# Fitting a minibinder to a plant phosphotransfer protein

A phenylalanine juts from a helix of our target, the histidine-containing phosphotransfer protein of flowering plants. Leucine and valine side chains lie nearby, forming a greasy patch flanked by acidic residues. Facing it is a 64-residue minibinder that meets the site with two helices.

Target sequence: MEARLLQRELMELTARVLEEGVLDKQFLEIQTLRDEDNPNFPAEVVALFFEDAQKLINELTKALQQGQNYVDFGKIGADAHQLKGSSASVGAKRITDLCIAFRGFCDQLNVEGCCGCLQQLHYEFSLTKNKLESIFKLEKQILAGGGMLPGM

Starting binder: MSAEIAEIARQFVILLFIFDMIERRLRDNEDNDEERDRLRSILDRLRRYVERTLRKYEEALAEQ

Computed backbone of the complex, before any changes:
Amino acid sequence: MEARLLQRELMELTARVLEEGVLDKQFLEIQTLRDEDNPNFPAEVVALFFEDAQKLINELTKALQQGQNYVDFGKIGADAHQLKGSSASVGAKRITDLCIAFRGFCDQLNVEGCCGCLQQLHYEFSLTKNKLESIFKLEKQILAGGGMLPGM
Amino acid sequence: MSAEIAEIARQFVILLFIFDMIERRLRDNEDNDEERDRLRSILDRLRRYVERTLRKYEEALAEQ
């Protein structure tokens, strides 16, 4: 009974984040990393992404605080490229799209555009992290109750 | 290319990005043995996943 309720909640939350575009179908591919011996492995990989993304976002923030005439667009473009790749690999759709926009502003040497994207990136990273942590929390609860996860 | 081979190729692309994240973290944590051990444990499990994925690829090719 409890496992079926939690499984329904997991399915509904996952469908909602895909529908809202917070995550894309690549997230479903990352979930295939789990097996019977390592059911929480996708969560561990996504935790690496959170750590990596936080570091890169902090570096972007620091670089844009140096004033308009001192911004190193090559550096922040490269950081955004790295964040784009890692966010895409875990299916973090909105973060990926913001990185694409950020790199576009870098190409234009547009500091104001970069700063606007960075403000949105802070927000979307926090939102995406919250949603993914909720998904993995439900997964752990299902497993602790002896239930099965989708695709296992 | 078959649908099975295309899916396996997509899995390799995912693995490359994950390996890149781990390698960058290892470089940034030269003096943190606990974090390096965690990262190496993750890396070892990814290598096993790669081996499974390579076996699936080889089997798919043999059936063609």
């Amino acid at each position: 009974m409890e496992a079926r309720l939690l499984q329904r909640e997991l399915m509904e939350l996952t469908a909602r984040v895909l529908e809202e575009g917070v995550l894309d179908k690549q997230f479903l591919e990352i979930q295939t990393l789990r097996d019977e011996d390592n059911p929480n492995f996708p969560a561990e990989v996504v935790a690496l992404f959170f750590e990596d993304a936080q570091k890169l976002i902090n570096e972007l923030t620091k670089a844009l605080q140096q004033g308009q005439n001192y911004v190193d667009f090559g550096k922040i473009g490269a950081d955004a490229h790295q964040l784009k790749g890692s966010s895409a690999s875990v299916g973090a759709k909105r973060i990926t799209d913001l990185c694409i926009a950020f790199r576009g502003f870098c190409d234009q040497l547009n500091v104001e555009g970069c700063c606007g994207c960075l403000q949105q990136l802070h927000y979307e990273f926090s939102l995406t992290k919250n949603k993914l942590e909720s998904i993995f929390k439900l997964e752990k609860q299902i497993l602790a109750g002896g239930g099965m996860l989708p695709g296992m | 290319m078959s649908a099975e081979i295309a899916e396996i190729a997509r899995q390799f692309v995912i693995l490359l990005f994950i390996f890149d994240m781990i390698e960058r973290r290892l470089r940034d944590n030269e003096d943190n043995d606990e974090e390096r051990d965690r990262l190496r444990s993750i890396l070892d499990r990814l290598r096993r996943y790669v081996e499974r994925t390579l076996r699936k690829y080889e089997e798919a090719l043999a059936e063609q």

Every structure here is modelled, and every verdict on binding is a prediction from those models, with nothing measured. Each variant makes its changes to the binder, starting from the best design so far.

1. Does E35→K make the binder stick better? Binder E35, on helix 2, sits near the like-charged target E51. No, predicted binding stays roughly where it was. The lysine forms a salt bridge with E51, but binder R25 loses its packing against that residue and comes near target K55, which may cancel the benefit. The starting design stays.

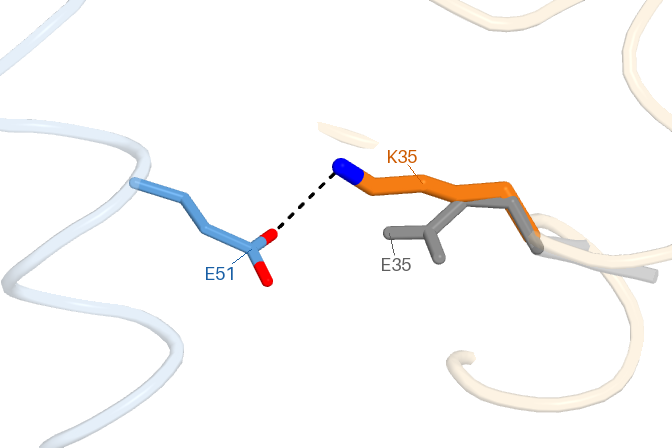
Binder E35→K beside target E51, with the old side chain gray, the new one orange and the target's residues blue. Only one of the repeated predictions is pictured each time, with dashes for its possible hydrogen bonds; a bond that most other predictions lack is treated as absent in the text.

2. Does I14→N/R25→Y/R52→N reduce binding? Binder I14 rests against target Q26, while R25 and R52 form salt bridges with target E51 and D35. Yes, predicted binding drops, and the changes are discarded. N14 hydrogen-bonds to Q26 and Y25 lies against target L48, E51 and D52, but both salt bridges vanish. Their loss may be the cost, though this variant cannot separate the changes.

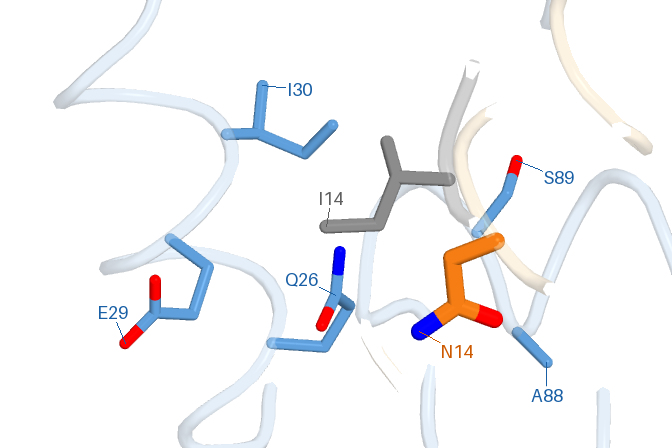
Binder I14→N among target Q26, E29, I30, A88 and S89.

3. Is R24→Y a help, a hindrance or neither? Binder R24, on helix 1, pairs with target D52 and leans on Q82. A hindrance, the model says, so R24 stays. Tyrosine only grazes Q82 and cannot replace the charge pair, and the bridge from binder D28 to target K55 also goes. The arginine probably steadies this whole end of the helix.

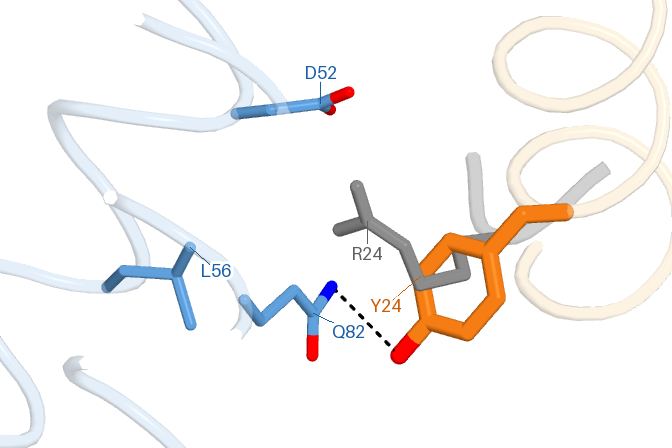
Binder R24→Y near target D52, L56 and Q82.

4. Does R24→A/D28→P/R45→M tighten the binder's hold? The old residues form salt bridges with target D52, K55 and E44 respectively, and R45 also touches target N38 and F41. No, predicted binding is far worse, and nothing is kept. The model cannot place this binder reliably, so there are no new contacts to read. Removing charged partners and putting proline in a helix are both plausible causes.

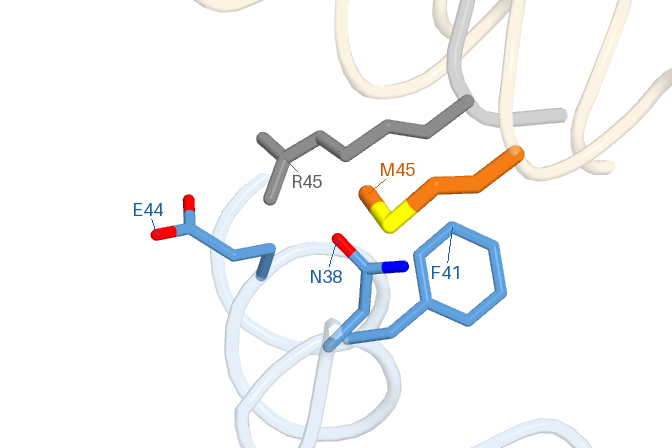
Binder R45→M with target N38, F41 and E44.

5. Does Q11→D/R38→H/I42→T weaken binding? Binder Q11 brushes target T32, R38 pairs with target E51, and I42 nestles against target F41 and L48. Yes, it is predicted to, and the set is dropped. D11 brings a negative charge near target E29, H38 finds no lasting partner, and the smaller, polar T42 only skims target F41 and E44. Any of these could outweigh the contacts gained elsewhere, including a bridge from binder R48 to target D37.

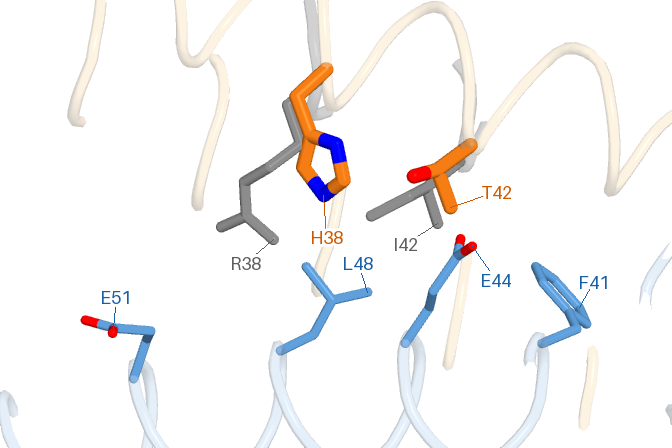
Binder I42→T and R38→H with target F41, E44, L48 and E51.

6. What is the verdict on F17→D/R38→I/R45→H: help, hindrance or neither? Binder F17 covers target G85 and S89, R38 pairs with target E51, and R45 meets target N38, F41 and E44. A predicted hindrance, so the starting design stands. No trustworthy binding arrangement emerges, leaving the cause open. Losing two arginines while adding an aspartate may suit this acidic surface poorly.

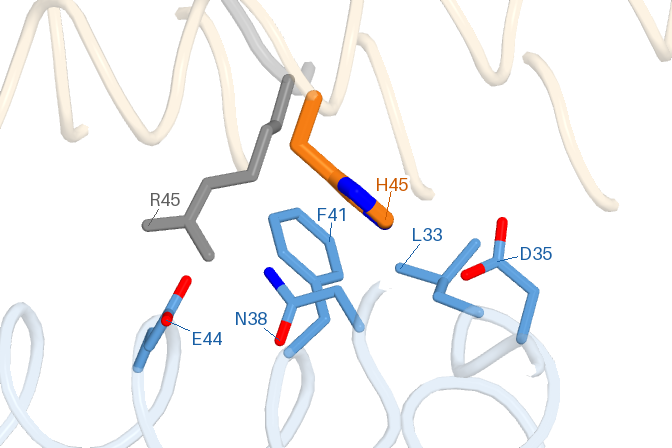
Binder R45→H among target L33, D35, N38, F41 and E44.

7. Does E7→W/Y49→H improve binding? Binder E7 lies near the like-charged target E29, and Y49 rests on target L33. No, computed binding is about the same, and neither change is kept. W7 and binder Q11 both hydrogen-bond to E29, while H49 keeps the L33 contact. A smaller ring seems adequate at position 49, and easing the repulsion at position 7 brings no evident gain in this pairing.

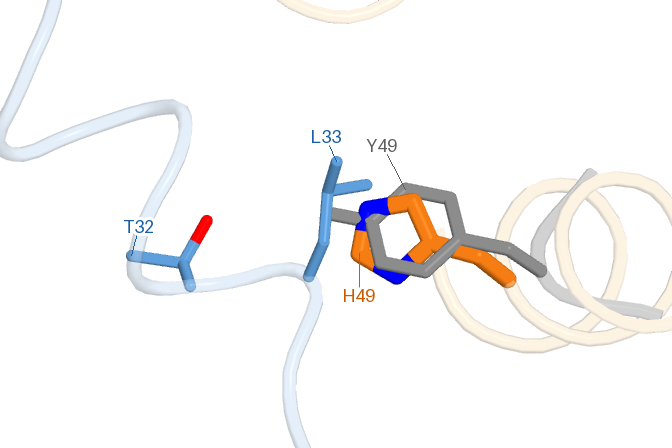
Binder Y49→H beside target T32 and L33.

8. Does R38→T reduce binding? Binder R38 reaches from helix 2 to form a salt bridge with target E51. Yes, predicted binding falls, so the arginine stays. Threonine is short and uncharged, and makes no stable contact with the target. Because this change comes alone, it suggests that the bridge matters, and that losing it contributes to the setbacks in variants 5 and 6.

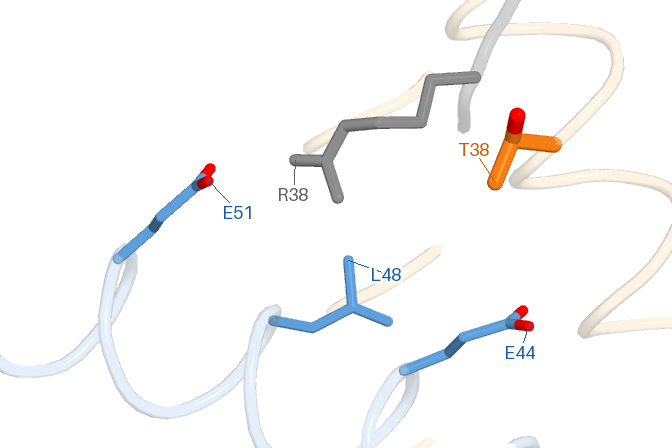
Binder R38→T near target E44, L48 and E51.

9. Does E7→G/R45→H/Y49→H help, hinder or do neither? Binder E7 is near target E29, R45 bridges to target E44 while touching N38 and F41, and Y49 contacts target L33. Neither, really, by prediction, and the set is left behind. G7 makes no lasting contact, H45 keeps N38 and F41 without the bridge, and H49 adds a hydrogen bond to the L33 backbone. The E44 bridge looks dispensable, unless the other changes make up for it.

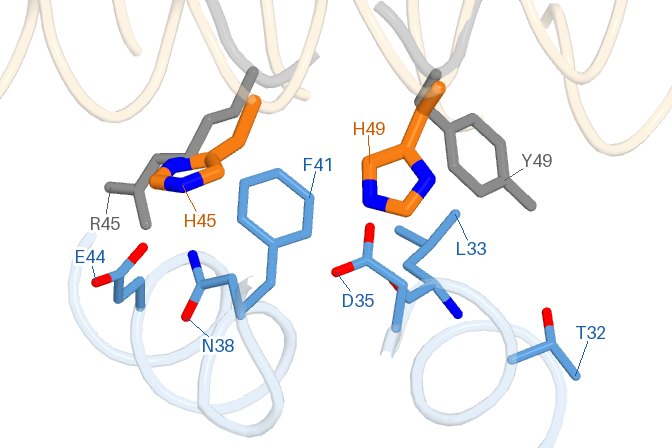
Binder R45→H and Y49→H with target T32, L33, N38, F41 and E44.

10. Does I14→N alone make the binder stick better? Binder I14, on helix 1, lies against target Q26. Yes, predicted binding improves, and this becomes the best design so far. Asparagine keeps that contact, adds a hydrogen bond to Q26 and also touches target S89. A small amide probably suits these polar neighbours better than a hydrocarbon does. The loss in variant 2 therefore seems to come from one or both of its arginine replacements.

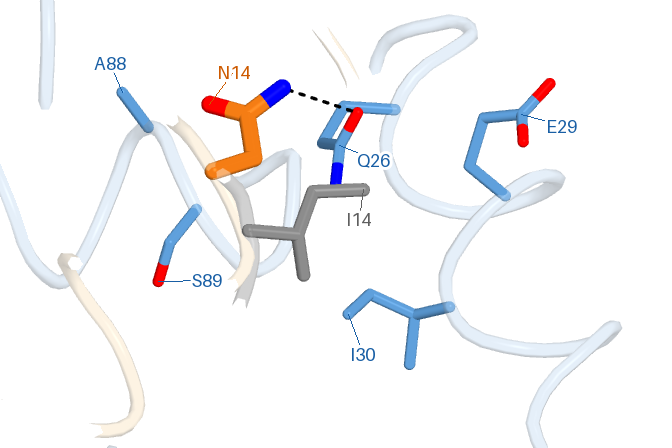
Binder I14→N with target Q26, E29, I30, A88 and S89.

11. Does Q11→R/I18→M weaken binding? On helix 1, Q11 now only grazes target E29, and I18 sits against target V45 and S89. No, it strengthens predicted binding, and both changes join N14 in the best design so far. R11 lies along E29 and forms a salt bridge, while the flexible M18 keeps its neighbours and reaches target I30. Binder Y49 also gains a hydrogen bond to target T32. Charge pairing, fuller packing or both could be responsible.

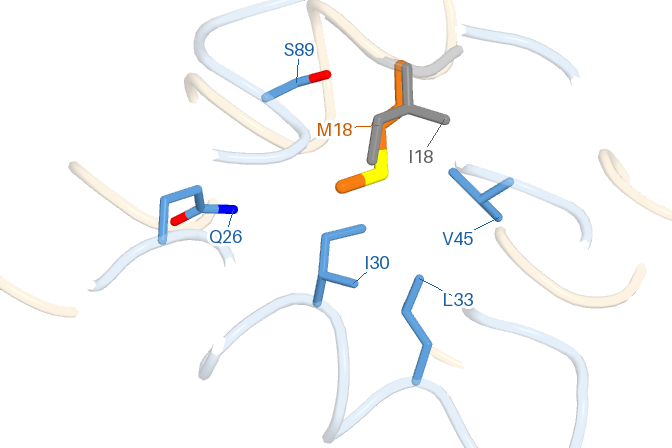
Binder I18→M among target Q26, I30, L33, V45 and S89.

12. Is R45→H on its own a help, a hindrance or neither? Binder R45 hydrogen-bonds to target N38, rests on F41 and pairs with E44. Neither, according to the model, so it is not adopted here. Histidine gives up the salt bridge, but holds on to N38 and F41 and hydrogen-bonds to the backbone of target L33. It looks like an even trade.

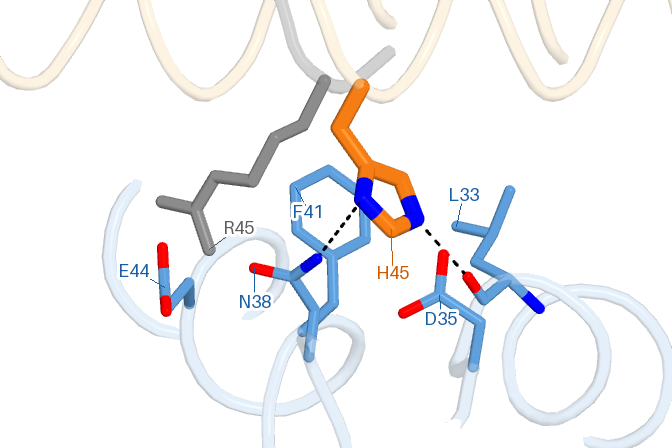
Binder R45→H beside target L33, D35, N38, F41 and E44.

13. Does L46→F give a better grip? Binder L46, on helix 2, touches target F41. No, predicted binding becomes far worse, and leucine stays. The phenylalanine reaches target L33 and V45 as well as F41, but binder M18 loses V45 and binder Y49 loses its hydrogen bond to target T32. The ring probably crowds its neighbours out of place. One residue can touch more of the target while the whole interface fits less well.

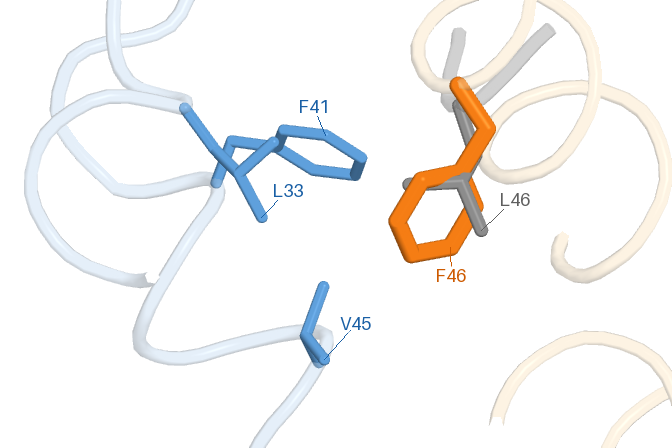
Binder L46→F with target L33, F41 and V45.

14. Does N14→I/L46→H reduce binding? Binder N14 hydrogen-bonds to target Q26 and touches S89, while L46 meets target F41. Yes, by a large predicted margin, and both changes are discarded. I14 now contacts target I30, L33 and V45, suggesting that the binder has shifted. H46 keeps F41 and hydrogen-bonds to target E44, but binder I42 loses F41. Giving up the Q26 hydrogen bond probably hurts, and a ring at position 46 may again disturb the fit.

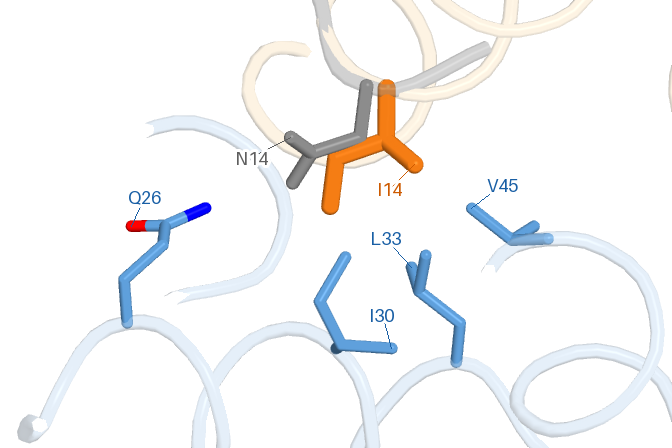
Binder N14→I near target Q26, I30, L33 and V45, with the old binder laid onto the new pose.

15. Would E35→L/R38→E/R45→N help, hinder or do neither? Binder E35 and R38 both lie by target E51, the arginine in a salt bridge, and R45 engages target N38, F41 and E44. It is predicted to hinder severely, and is dropped. L35 and E38 make no steady contacts, while N45 retains target N38 and F41 but loses E44. Reversing the charge at binder position 38 is a likely contributor, given variant 8, though the other changes may share the blame.

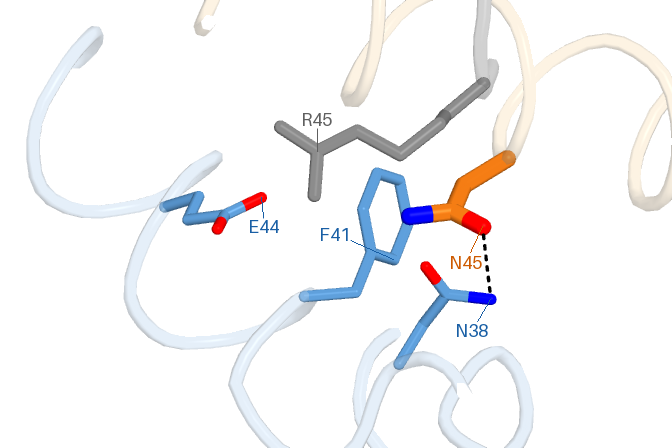
Binder R45→N beside target N38, F41 and E44.

16. Does R25→W/I42→M/R45→H make the binder stick better? Binder R25 pairs with target E51, I42 contacts target F41 and L48, and R45 meets target N38, F41 and E44. Yes, predicted binding improves, and all three enter the best design so far. W25 spreads across target L48, E51, D52 and K55, hydrogen-bonding to D52. M42 lies against target F41, E44 and V45, and H45 repeats its contacts from variant 12. Since H45 alone is neutral, the broader packing of W25, M42 or both is the likelier source of the gain.

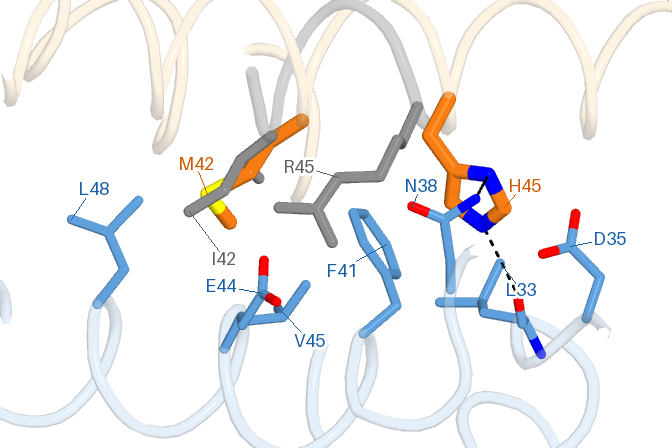
Binder R45→H and I42→M among target L33, N38, F41, E44, V45 and L48.

17. Does V13→I/F17→D/R48→K loosen the hold? Binder F17 now covers target G85 and A88, while V13 and R48 have no regular target partner. No, predicted binding holds, though the changes are not carried forward. I13 and K48 remain unengaged, and D17 still touches G85. The aromatic ring seems to contribute little in this design, which makes F17→D a weaker suspect for variant 6.

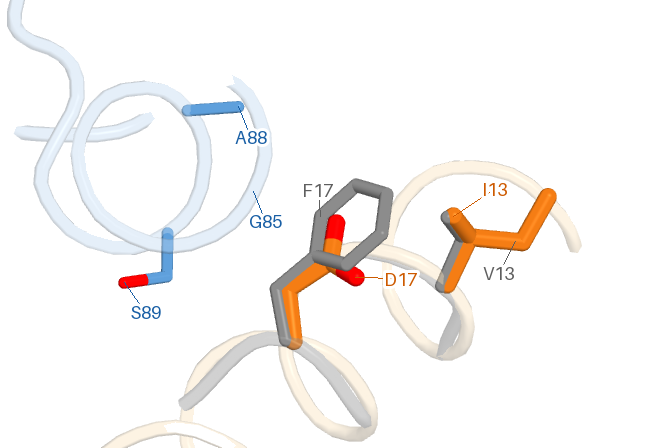
Binder F17→D and V13→I with target G85, A88 and S89.

18. Is E23→Q a help, a hindrance or neither? Binder E23 sits on helix 1 without a lasting contact to the target. Neither, really: computed binding is much the same, and E23 stays. The glutamine finds no partner either, so the charge removed is probably too far from the target to matter.

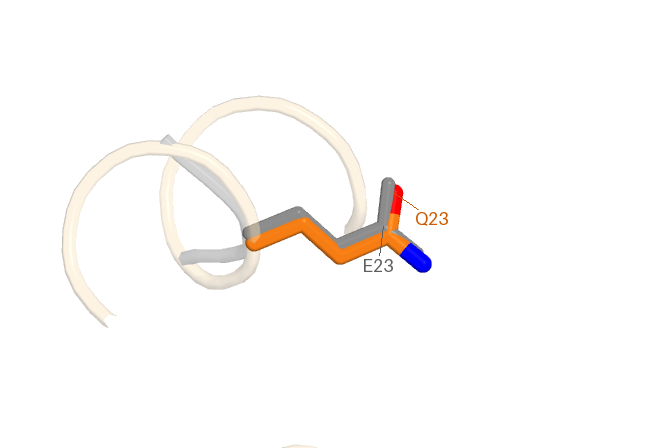
Binder E23→Q, with no target residue close enough to draw.

19. Does R10→K/I22→M improve binding? On helix 1, R10 lies near the like-charged target K25, and I22 touches target L48. No, predicted binding stays about level, and the pair is not kept. K10 has no steady partner, M22 reaches target V45 as well as L48, and binder E7 is no longer close to target E29. These shifts look favorable, so the contacts do not explain the lack of gain.

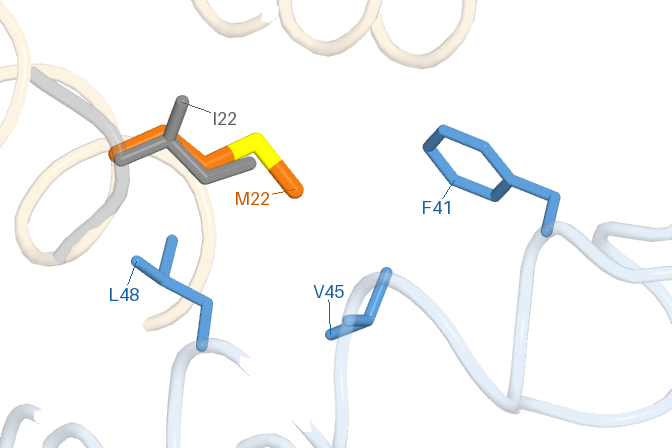
Binder I22→M near target F41, V45 and L48.

The best design overall is variant 16, which carries Q11→R/I14→N/I18→M/R25→W/I42→M/R45→H. It is predicted to bind far better than the starting design, and its interface is modelled with confidence.

Final binder: MSAEIAEIARRFVNLLFMFDMIERWLRDNEDNDEERDRLRSMLDHLRRYVERTLRKYEEALAEQ

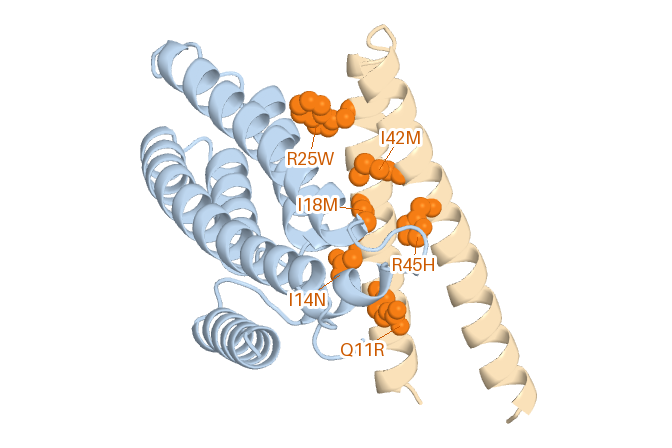
The whole final complex, with the target pale blue, the binder pale orange and the side chains that differ from the start as orange spheres.

So what does this target want from a binder? At the centre, the predictions favor nonpolar, mostly flexible side chains over target L33, F41, V45 and L48, supplied by binder M18, M21, I22, M42 and L46. Beside them, binder W25 offers a broad ring and a hydrogen bond to target D52. M18, W25 and M42 each arrive with other changes, so their individual worth is uncertain.

Around that centre, the predictions favor well-placed polar partners. The clearest cases, each tested alone, are a small amide at binder position 14 for target Q26, and arginines at 24 and 38 for target D52 and E51. Binder R11, paired with target E29, fits the same pattern. Binder position 45 accepts arginine or histidine, while positions 7, 10, 17, 22, 35 and 49 show room for substitution without a predicted gain.

The predictions argue against removing binder R24 or R38, and against putting a ring at position 46, where leucine fares best of the residues tried. Acidic side chains facing target E29 or E51, and proline within a helix, are also suspect, though they are introduced only alongside other changes. Throughout, the models favor new contacts that leave the neighbouring packing and hydrogen bonds largely in place.